The target is a bacterial cupin.

Target sequence: MASLETRSFENPDQSMAPDKTDARVINFGSVAAAKVTLQPGWSWSSCIKPAVGTESCETGHIGVVTKGKLRVKHDDGTEVVIVAGEAYSLAPGHDGWVEGNETVEAYEFNNTGKTYAVWDEG

Starting minibinder sequence: SLRLYRRQKRKARRFVRVARRVLREKGGSEQDRRNARQLARQIEQANGDREQLANVLYNAAILLIDLDDPEAERALEELREAYKALKAQ

Structure prediction before any mutation:
């Protein structure tokens, strides 16, 4: 592996397109970068839950929204709206949905062998 | 434990094996066939890492949900249970 590596999301390692979703993943060893695009009307519970089968999303997320508004509600009752330019840390146990009529674009960074999640601190 | 991890990994292997059989028999898309091959590789690459395997199972459920085959549906249920087991600690 070169000391410097760049990749285009037009040539991802993995591409996933469940309902109203376009997710493109590039693996950099122990870390994955994902470009995620979500259409108006998207929610985890309507678009992803039928596939995964859990009551809420049990995957933690760390990333940034670059376009649109994403509303997220945790099982503990906490609720936030993430707008363009904002970074986020979403603990497992949540649902989310696109708010309004604008497409959401987000970039997420996932640990393929470690967690970067602040929700695991403590 | 390593025993529990290996059990979940076997369920993942079974699901992907069944999915690939169904895709071959029912003429699944090239994208579906590529996805199944990539998932098979990712399962083996998850050498003992519980979170890495859980992420692969999450993606597998999303990518291969609509195979319209009773054996694949049963294997998907087992894969969902494996995912829950990996997340439960």

All structures and binding effects described here are computational predictions, not experimental measurements.

With Q31M+E51D+I62F, the binder's predicted affinity for the target falls sharply. In the starting design, which serves as the baseline, binder I62 rests against target P18, I48 and V52. Binder Q31 only grazes target S15, and binder E51 has no lasting contact. The variant cannot be placed on the target with confidence, so there are no new contacts to inspect. A rigid phenyl ring may fit poorly where isoleucine sits in this pose, but the loss cannot be assigned to any one of the three substitutions.

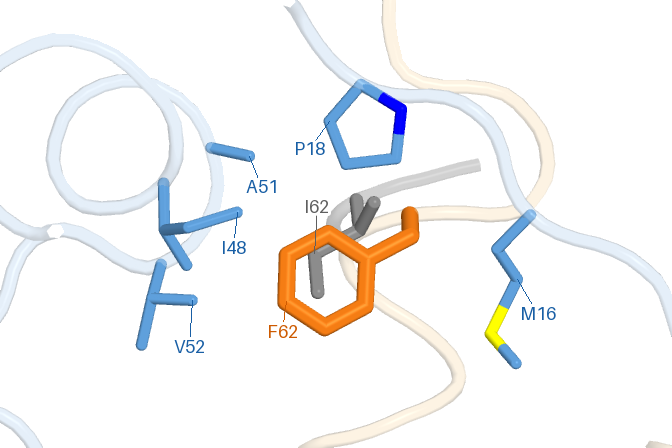
Binder substitution I62F, with the old side chain in gray, the new one in orange, and target M16, P18, I48, A51 and V52 in blue. Each close-up shows one of several predicted models, with close polar atoms joined by dashes; the description keeps to bonds found in a majority of the models.

R80M may render the binder far less potent at binding the target than the baseline, according to the prediction. From helix 4, binder R80 hydrogen-bonds to the backbone of target P50 and A51 and lies against target V52. Methionine keeps a long, flexible chain but cannot donate hydrogen bonds to backbone carbonyls. No reliable pose emerges, which suggests that the arginine's polar tip helps anchor the binder.

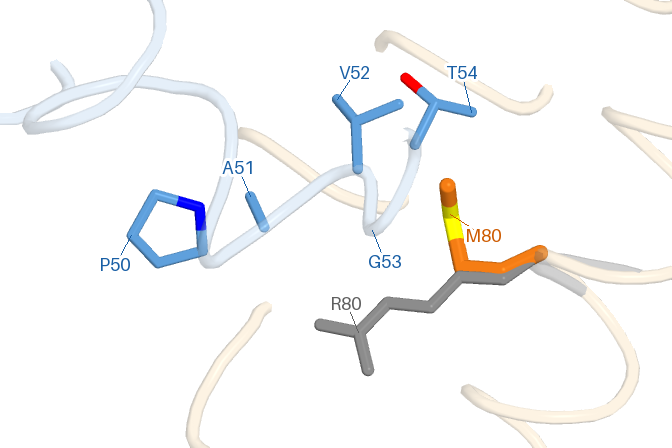
Binder R80M, laid onto the baseline pose, beside target P50, A51, V52, G53 and T54.

With Q42S+Y58L+I62W, the modelled complex seems much more loosely bound. In the baseline, binder Q42 hydrogen-bonds to target Q14, while binder Y58 hydrogen-bonds to target W44 and touches target I48, V52 and C57. Serine shortens the first side chain, leucine removes the ring and hydroxyl of the second, and tryptophan adds considerable bulk at binder position 62. Any of these could matter, and the variant's placement is too uncertain to tell them apart.

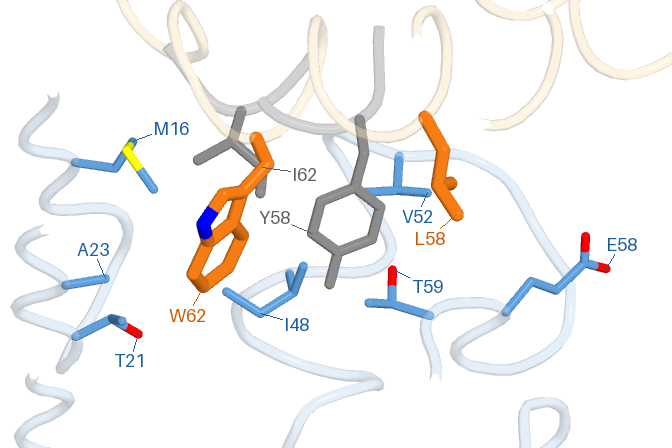
Binder I62W and Y58L among target M16, T21, A23, I48, V52, E58 and T59.

Relative to the baseline, N59L makes the computed interaction with the target weaker. Binder N59, on helix 3, sits against target M16. Leucine looks like a natural partner for methionine, yet the variant has no well-defined pose. The amide's shape or polarity may matter, though the contacts do not explain the loss.

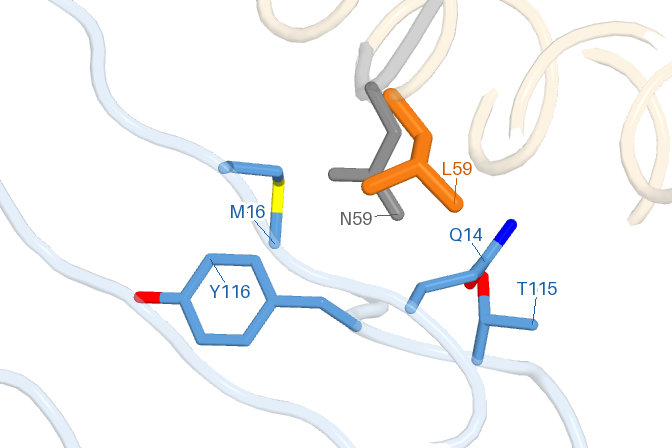
Binder N59L near target Q14, M16, T115 and Y116.

Following Q42N+D49Y+R80Y, predicted binding to the target is greatly reduced. Asparagine shortens the binder's reach toward target Q14. One tyrosine replaces binder D49, a loop residue that brushes target T112, G113 and K114, and the other replaces the arginine that holds the target backbone. No dependable pose results. Losing R80 is a plausible cause, given R80M, but this variant does not isolate it.

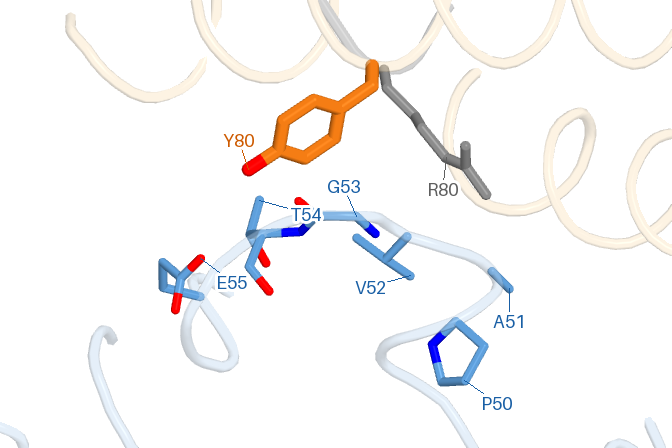
Binder R80Y, superimposed on the baseline pose, along the target stretch from P50 to E55.

The K87N substitution is predicted to reduce affinity for the target. Binder K87, near the end of helix 4, lies along target E58 and hydrogen-bonds to its backbone. The variant's position on the target is unresolved, but asparagine is shorter and uncharged, so it probably gives up both reach and attraction to this acidic residue.

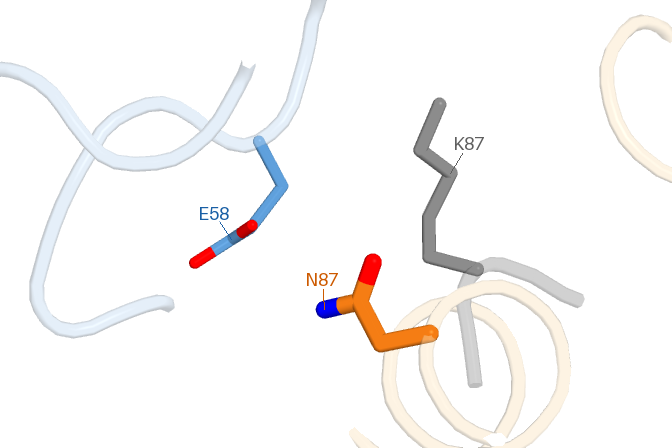
Binder K87N, laid onto the baseline pose, next to target E58.

With Q42L, the binder's computed affinity for the target falls. Leucine cannot make the hydrogen bond that binder Q42 offers target Q14 from helix 2, and no convincing pose is found. That polar link appears useful, at least in the starting design, which remains the baseline.

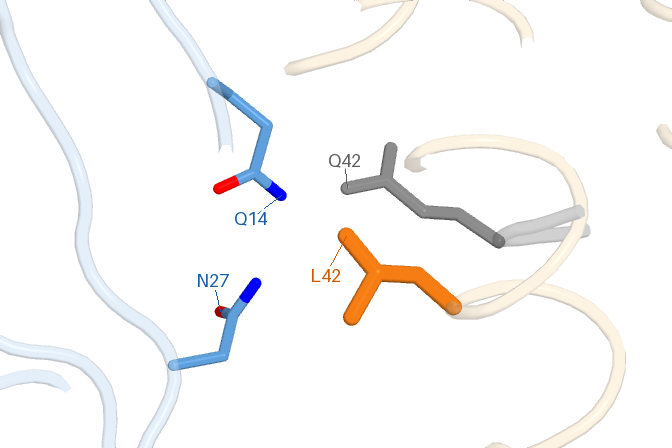
Binder Q42L with target Q14 and N27.

Y58E may render the binder far more potent at binding the target than the baseline, the prediction indicates. On helix 3, the tyrosine's hydrogen bond to target W44 and its packing against target I48, V52 and C57 give way to a hydrogen bond between glutamate and target T59. Binder Q42 also loses its bond to target Q14. A flexible carboxylate is a good acceptor for a threonine hydroxyl, and removing the ring may let the helix settle more comfortably, although the contacts alone do not account for so large a gain. Y58E is carried forward into the new baseline.

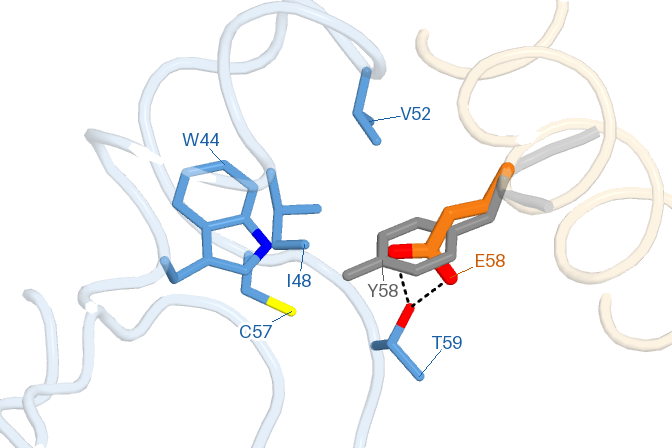
Binder Y58E among target W44, I48, V52, C57 and T59.

With Q42Y+I65F+R80F, the predicted complex seems far more loosely bound. In this baseline, binder Q42 only skims target Q14 and N27, binder I65 touches target A51, and binder R80 still bonds to the backbone of target P50 and A51. The three aromatic replacements leave no trustworthy pose. Phenylalanine cannot supply the arginine's hydrogen bonds, which fits the earlier losses at position 80, though the other rings may contribute.

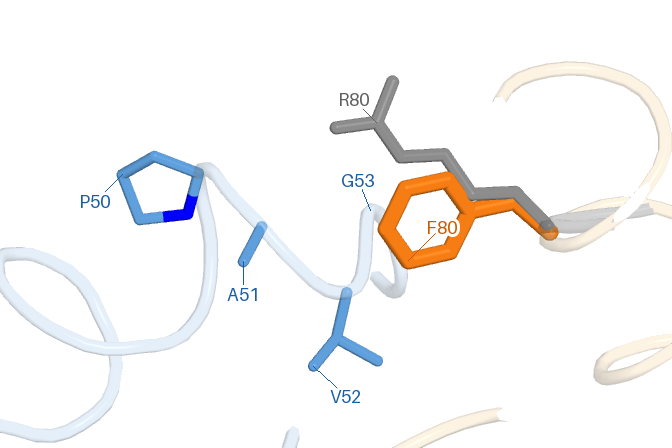
Binder R80F, superimposed on the baseline pose, beside target P50, A51, V52 and G53.

Relative to the baseline, A54Y makes the modelled interaction with the target weaker. Binder A54 has no stable contact, whereas tyrosine reaches from helix 3 across target V52, T54, C57, E58 and T59. Elsewhere, binder Q31 and N35 engage target S15, and binder A61 meets target A51. In exchange, binder Q38 loses its hydrogen bond to the target D13 backbone, binder N59 leaves target M16, and binder I62 leaves target V52. The ring finds a broad surface, but accommodating it may cost the rest of this interface more than it returns. The baseline keeps its alanine.

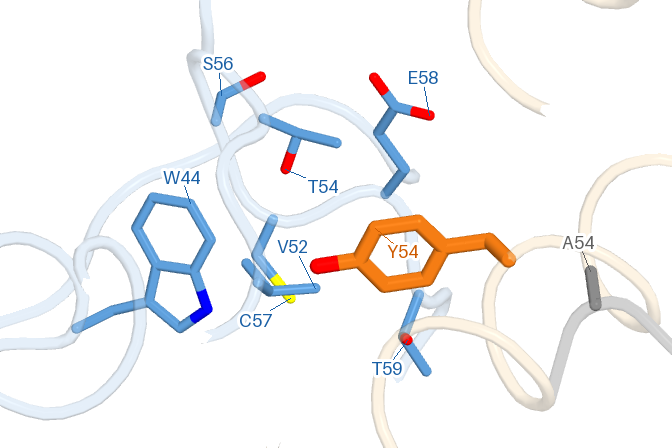
Binder A54Y with target W44, V52, T54, S56, C57, E58 and T59.

Following I62F, computed binding to the target is strongly reduced. Binder I62 still nestles against target P18, I48 and V52 in the baseline, while the variant cannot be positioned reliably. Both side chains are hydrophobic, so the likely difficulty is shape: with the rest of this binder unchanged, a flat ring seems a poor replacement for the smaller, branched isoleucine.

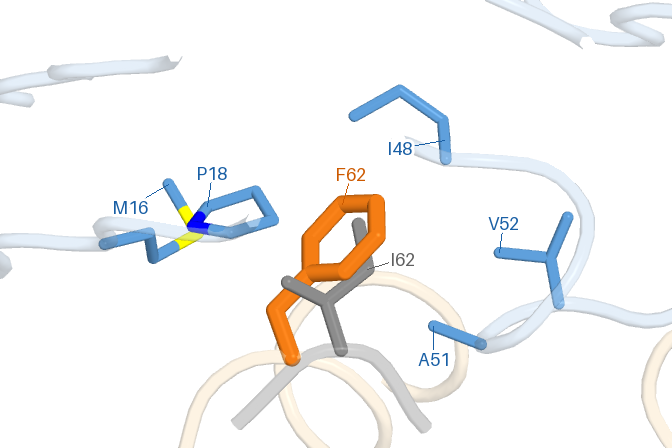
Binder I62F beside target M16, P18, I48, A51 and V52.

The combined substitution Q31M+A54Y+I62F enhances predicted affinity for the target. Binder positions 31 and 54 have no persistent contacts in the baseline, but M31 now lies against target Q14 and S15, and binder Y54 covers target V52, T54, C57, E58 and T59. Binder F62 keeps the contacts with target P18 and I48 and trades target V52 for M16.

The pose shifts as well. Binder R34 and N35 gain hydrogen bonds to the backbone of target P12 and S15, respectively, and binder E51 takes over from binder E58 in bonding to target T59. Binder Q38 loses its bond to target D13, and binder Q52 its packing against target T112. A54Y and I62F each lose when made alone on the same baseline, so the substitutions appear to cooperate, perhaps because the shifted pose suits both rings. Q31M is not tested alone, and the credit belongs to the set. All three join Y58E in the baseline.

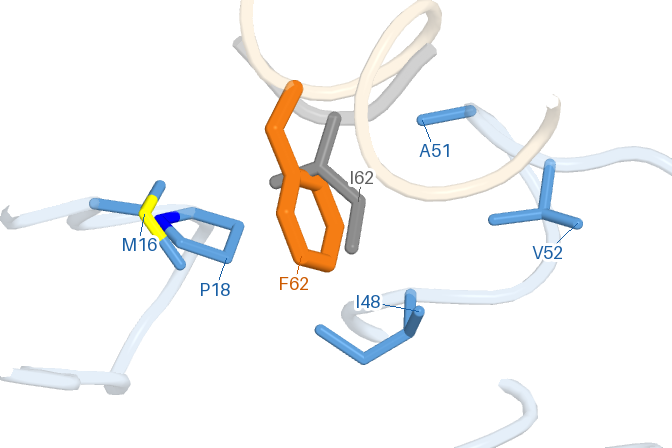
Binder I62F in the combined variant, with target M16, P18, I48, A51 and V52.

With R50L+Y54A+F62L, the binder's expected affinity for the target falls steeply. Binder position 50 makes no sustained contact as either residue. Alanine gives up the whole surface covered by binder Y54, while binder L62 still reaches target M16, P18 and I48 and adds V52. The pose moves and older hydrogen bonds return, from binder Q38, Q42 and E58 to target D13, Q14 and T59, respectively. Meanwhile, binder M31 disengages and binder R34 loses its bond to target P12. This partial reversal suggests that one or both rings hold the newer arrangement in place.

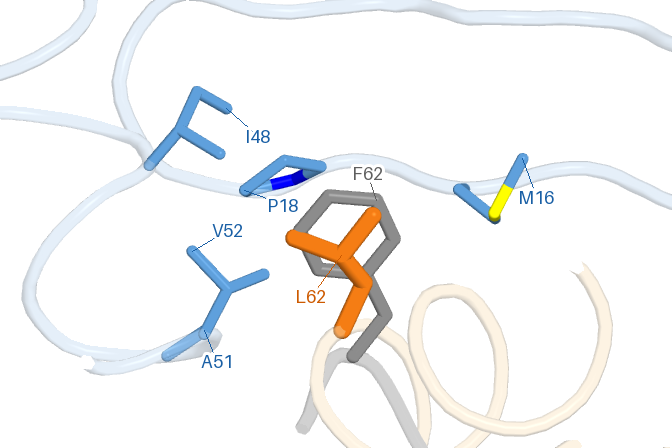
Binder F62L near target M16, P18, I48, A51 and V52.

R20M+V56I+K84Q is predicted to leave the binder less potent at binding the target than the baseline. Binder positions 20 and 56 have no regular target contact before or after. Binder K84 hydrogen-bonds to the backbone of target G53, whereas glutamine only brushes target G53 and T54. Binder E51 also lets go of target T59, and binder I65 of target P18. The missing lysine bond is the most direct explanation, but indirect effects of the other substitutions remain possible.

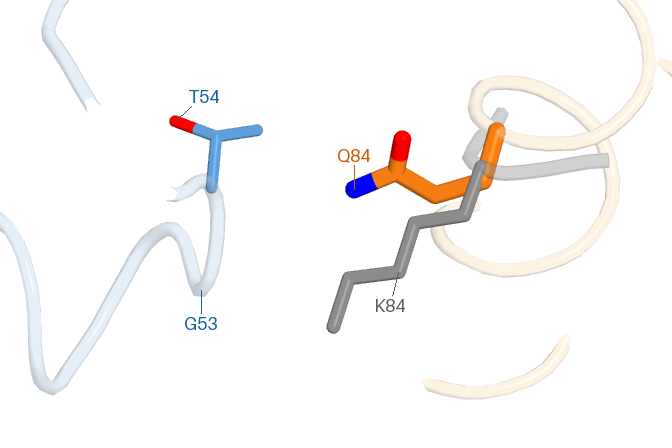
Binder K84Q beside target G53 and T54.

With Q52Y, the computed complex seems more loosely bound. Binder Q52, on helix 3, hydrogen-bonds to the backbone of target T112, and tyrosine merely leans on that residue. Neighbouring binder E51 loses its bond to target T59, binder I65 moves from target P18 to A51, and binder R80 stops packing against target V52. The ring apparently fails to repay the lost hydrogen bonds, and the baseline stands.

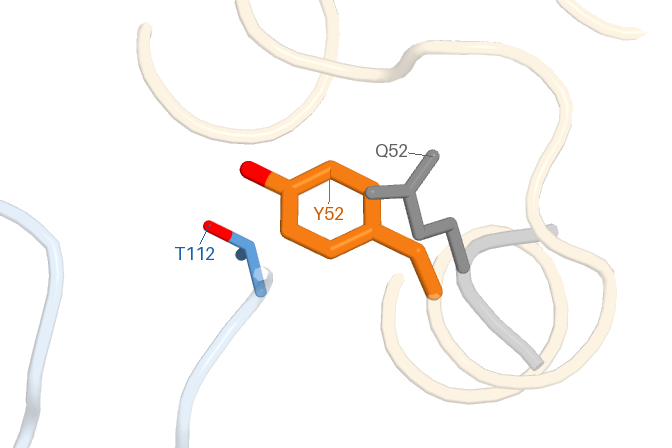
Binder Q52Y next to target T112.

Relative to the baseline, Y54A+F62L+K87A makes the predicted interaction much weaker. Binder A54 scarcely reaches target E58 and T59, although binder L62 retains the phenylalanine's partners, target M16, P18 and I48. Binder A87 still touches target E58 but cannot form the lysine's salt bridge. The pose shifts again, with binder Q52 settling against target T112 and G113 and binder E58 bonding to target T59, while the packing of binder M31 and the backbone bond from binder R34 disappear. Both variants containing Y54A+F62L lose these helix 2 contacts, which points to that pair without separating its members or excluding a cost from K87A.

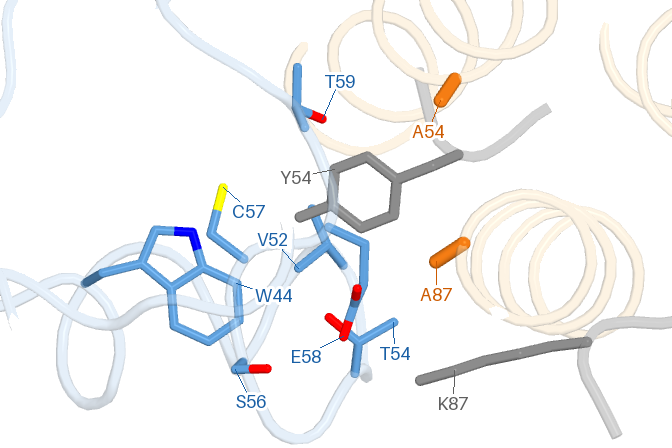
Binder Y54A and K87A with target W44, V52, T54, S56, C57, E58 and T59.

The best design overall is Q31M+A54Y+Y58E+I62F, which has a confidently modelled interface and is predicted to bind far better than the starting design.

Final sequence: SLRLYRRQKRKARRFVRVARRVLREKGGSEMDRRNARQLARQIEQANGDREQLYNVLENAAFLLIDLDDPEAERALEELREAYKALKAQ

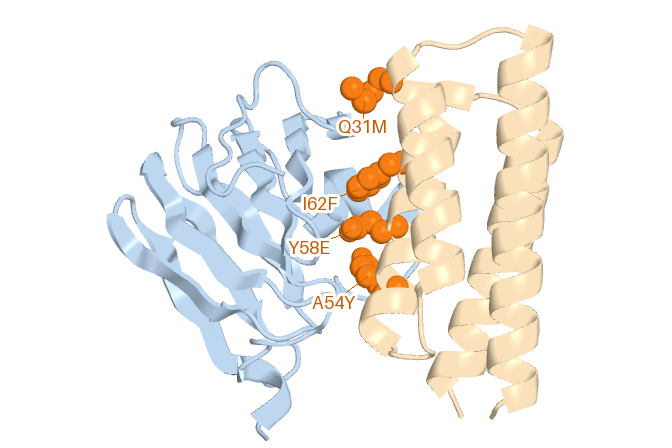
The whole final complex, with the target in pale blue, the binder in pale orange, and the side chains that differ from the start as orange spheres.

Against this cupin, the predictions favor a binder whose helix 3 combines aromatic packing with precise polar contacts. Binder Y54 spreads over target V52, T54 and C57 through T59, and binder F62 meets the hydrophobic patch of target M16, P18 and I48. These rings are favored as a set with binder M31, which joins R34 and N35 on helix 2 along target P12 through S15. At binder position 58, glutamate is preferred to the original tyrosine. Hydrogen-bonding side chains suit binder positions 51 and 52, where they reach target T59, W119 and the T112 backbone.

On helix 4, the predictions favor long, positively charged side chains: binder R80 and K84 for the backbone of target A51 through G53, and binder K87 for a salt bridge with target E58. They disfavor removing these donors, replacing binder Q52 with tyrosine, adding either ring at positions 54 and 62 alone, or trimming both once they are in place. In the starting design, they also disfavor leucine in place of binder Q42 or N59, so added hydrophobicity appears to help only where the surrounding pose accommodates it.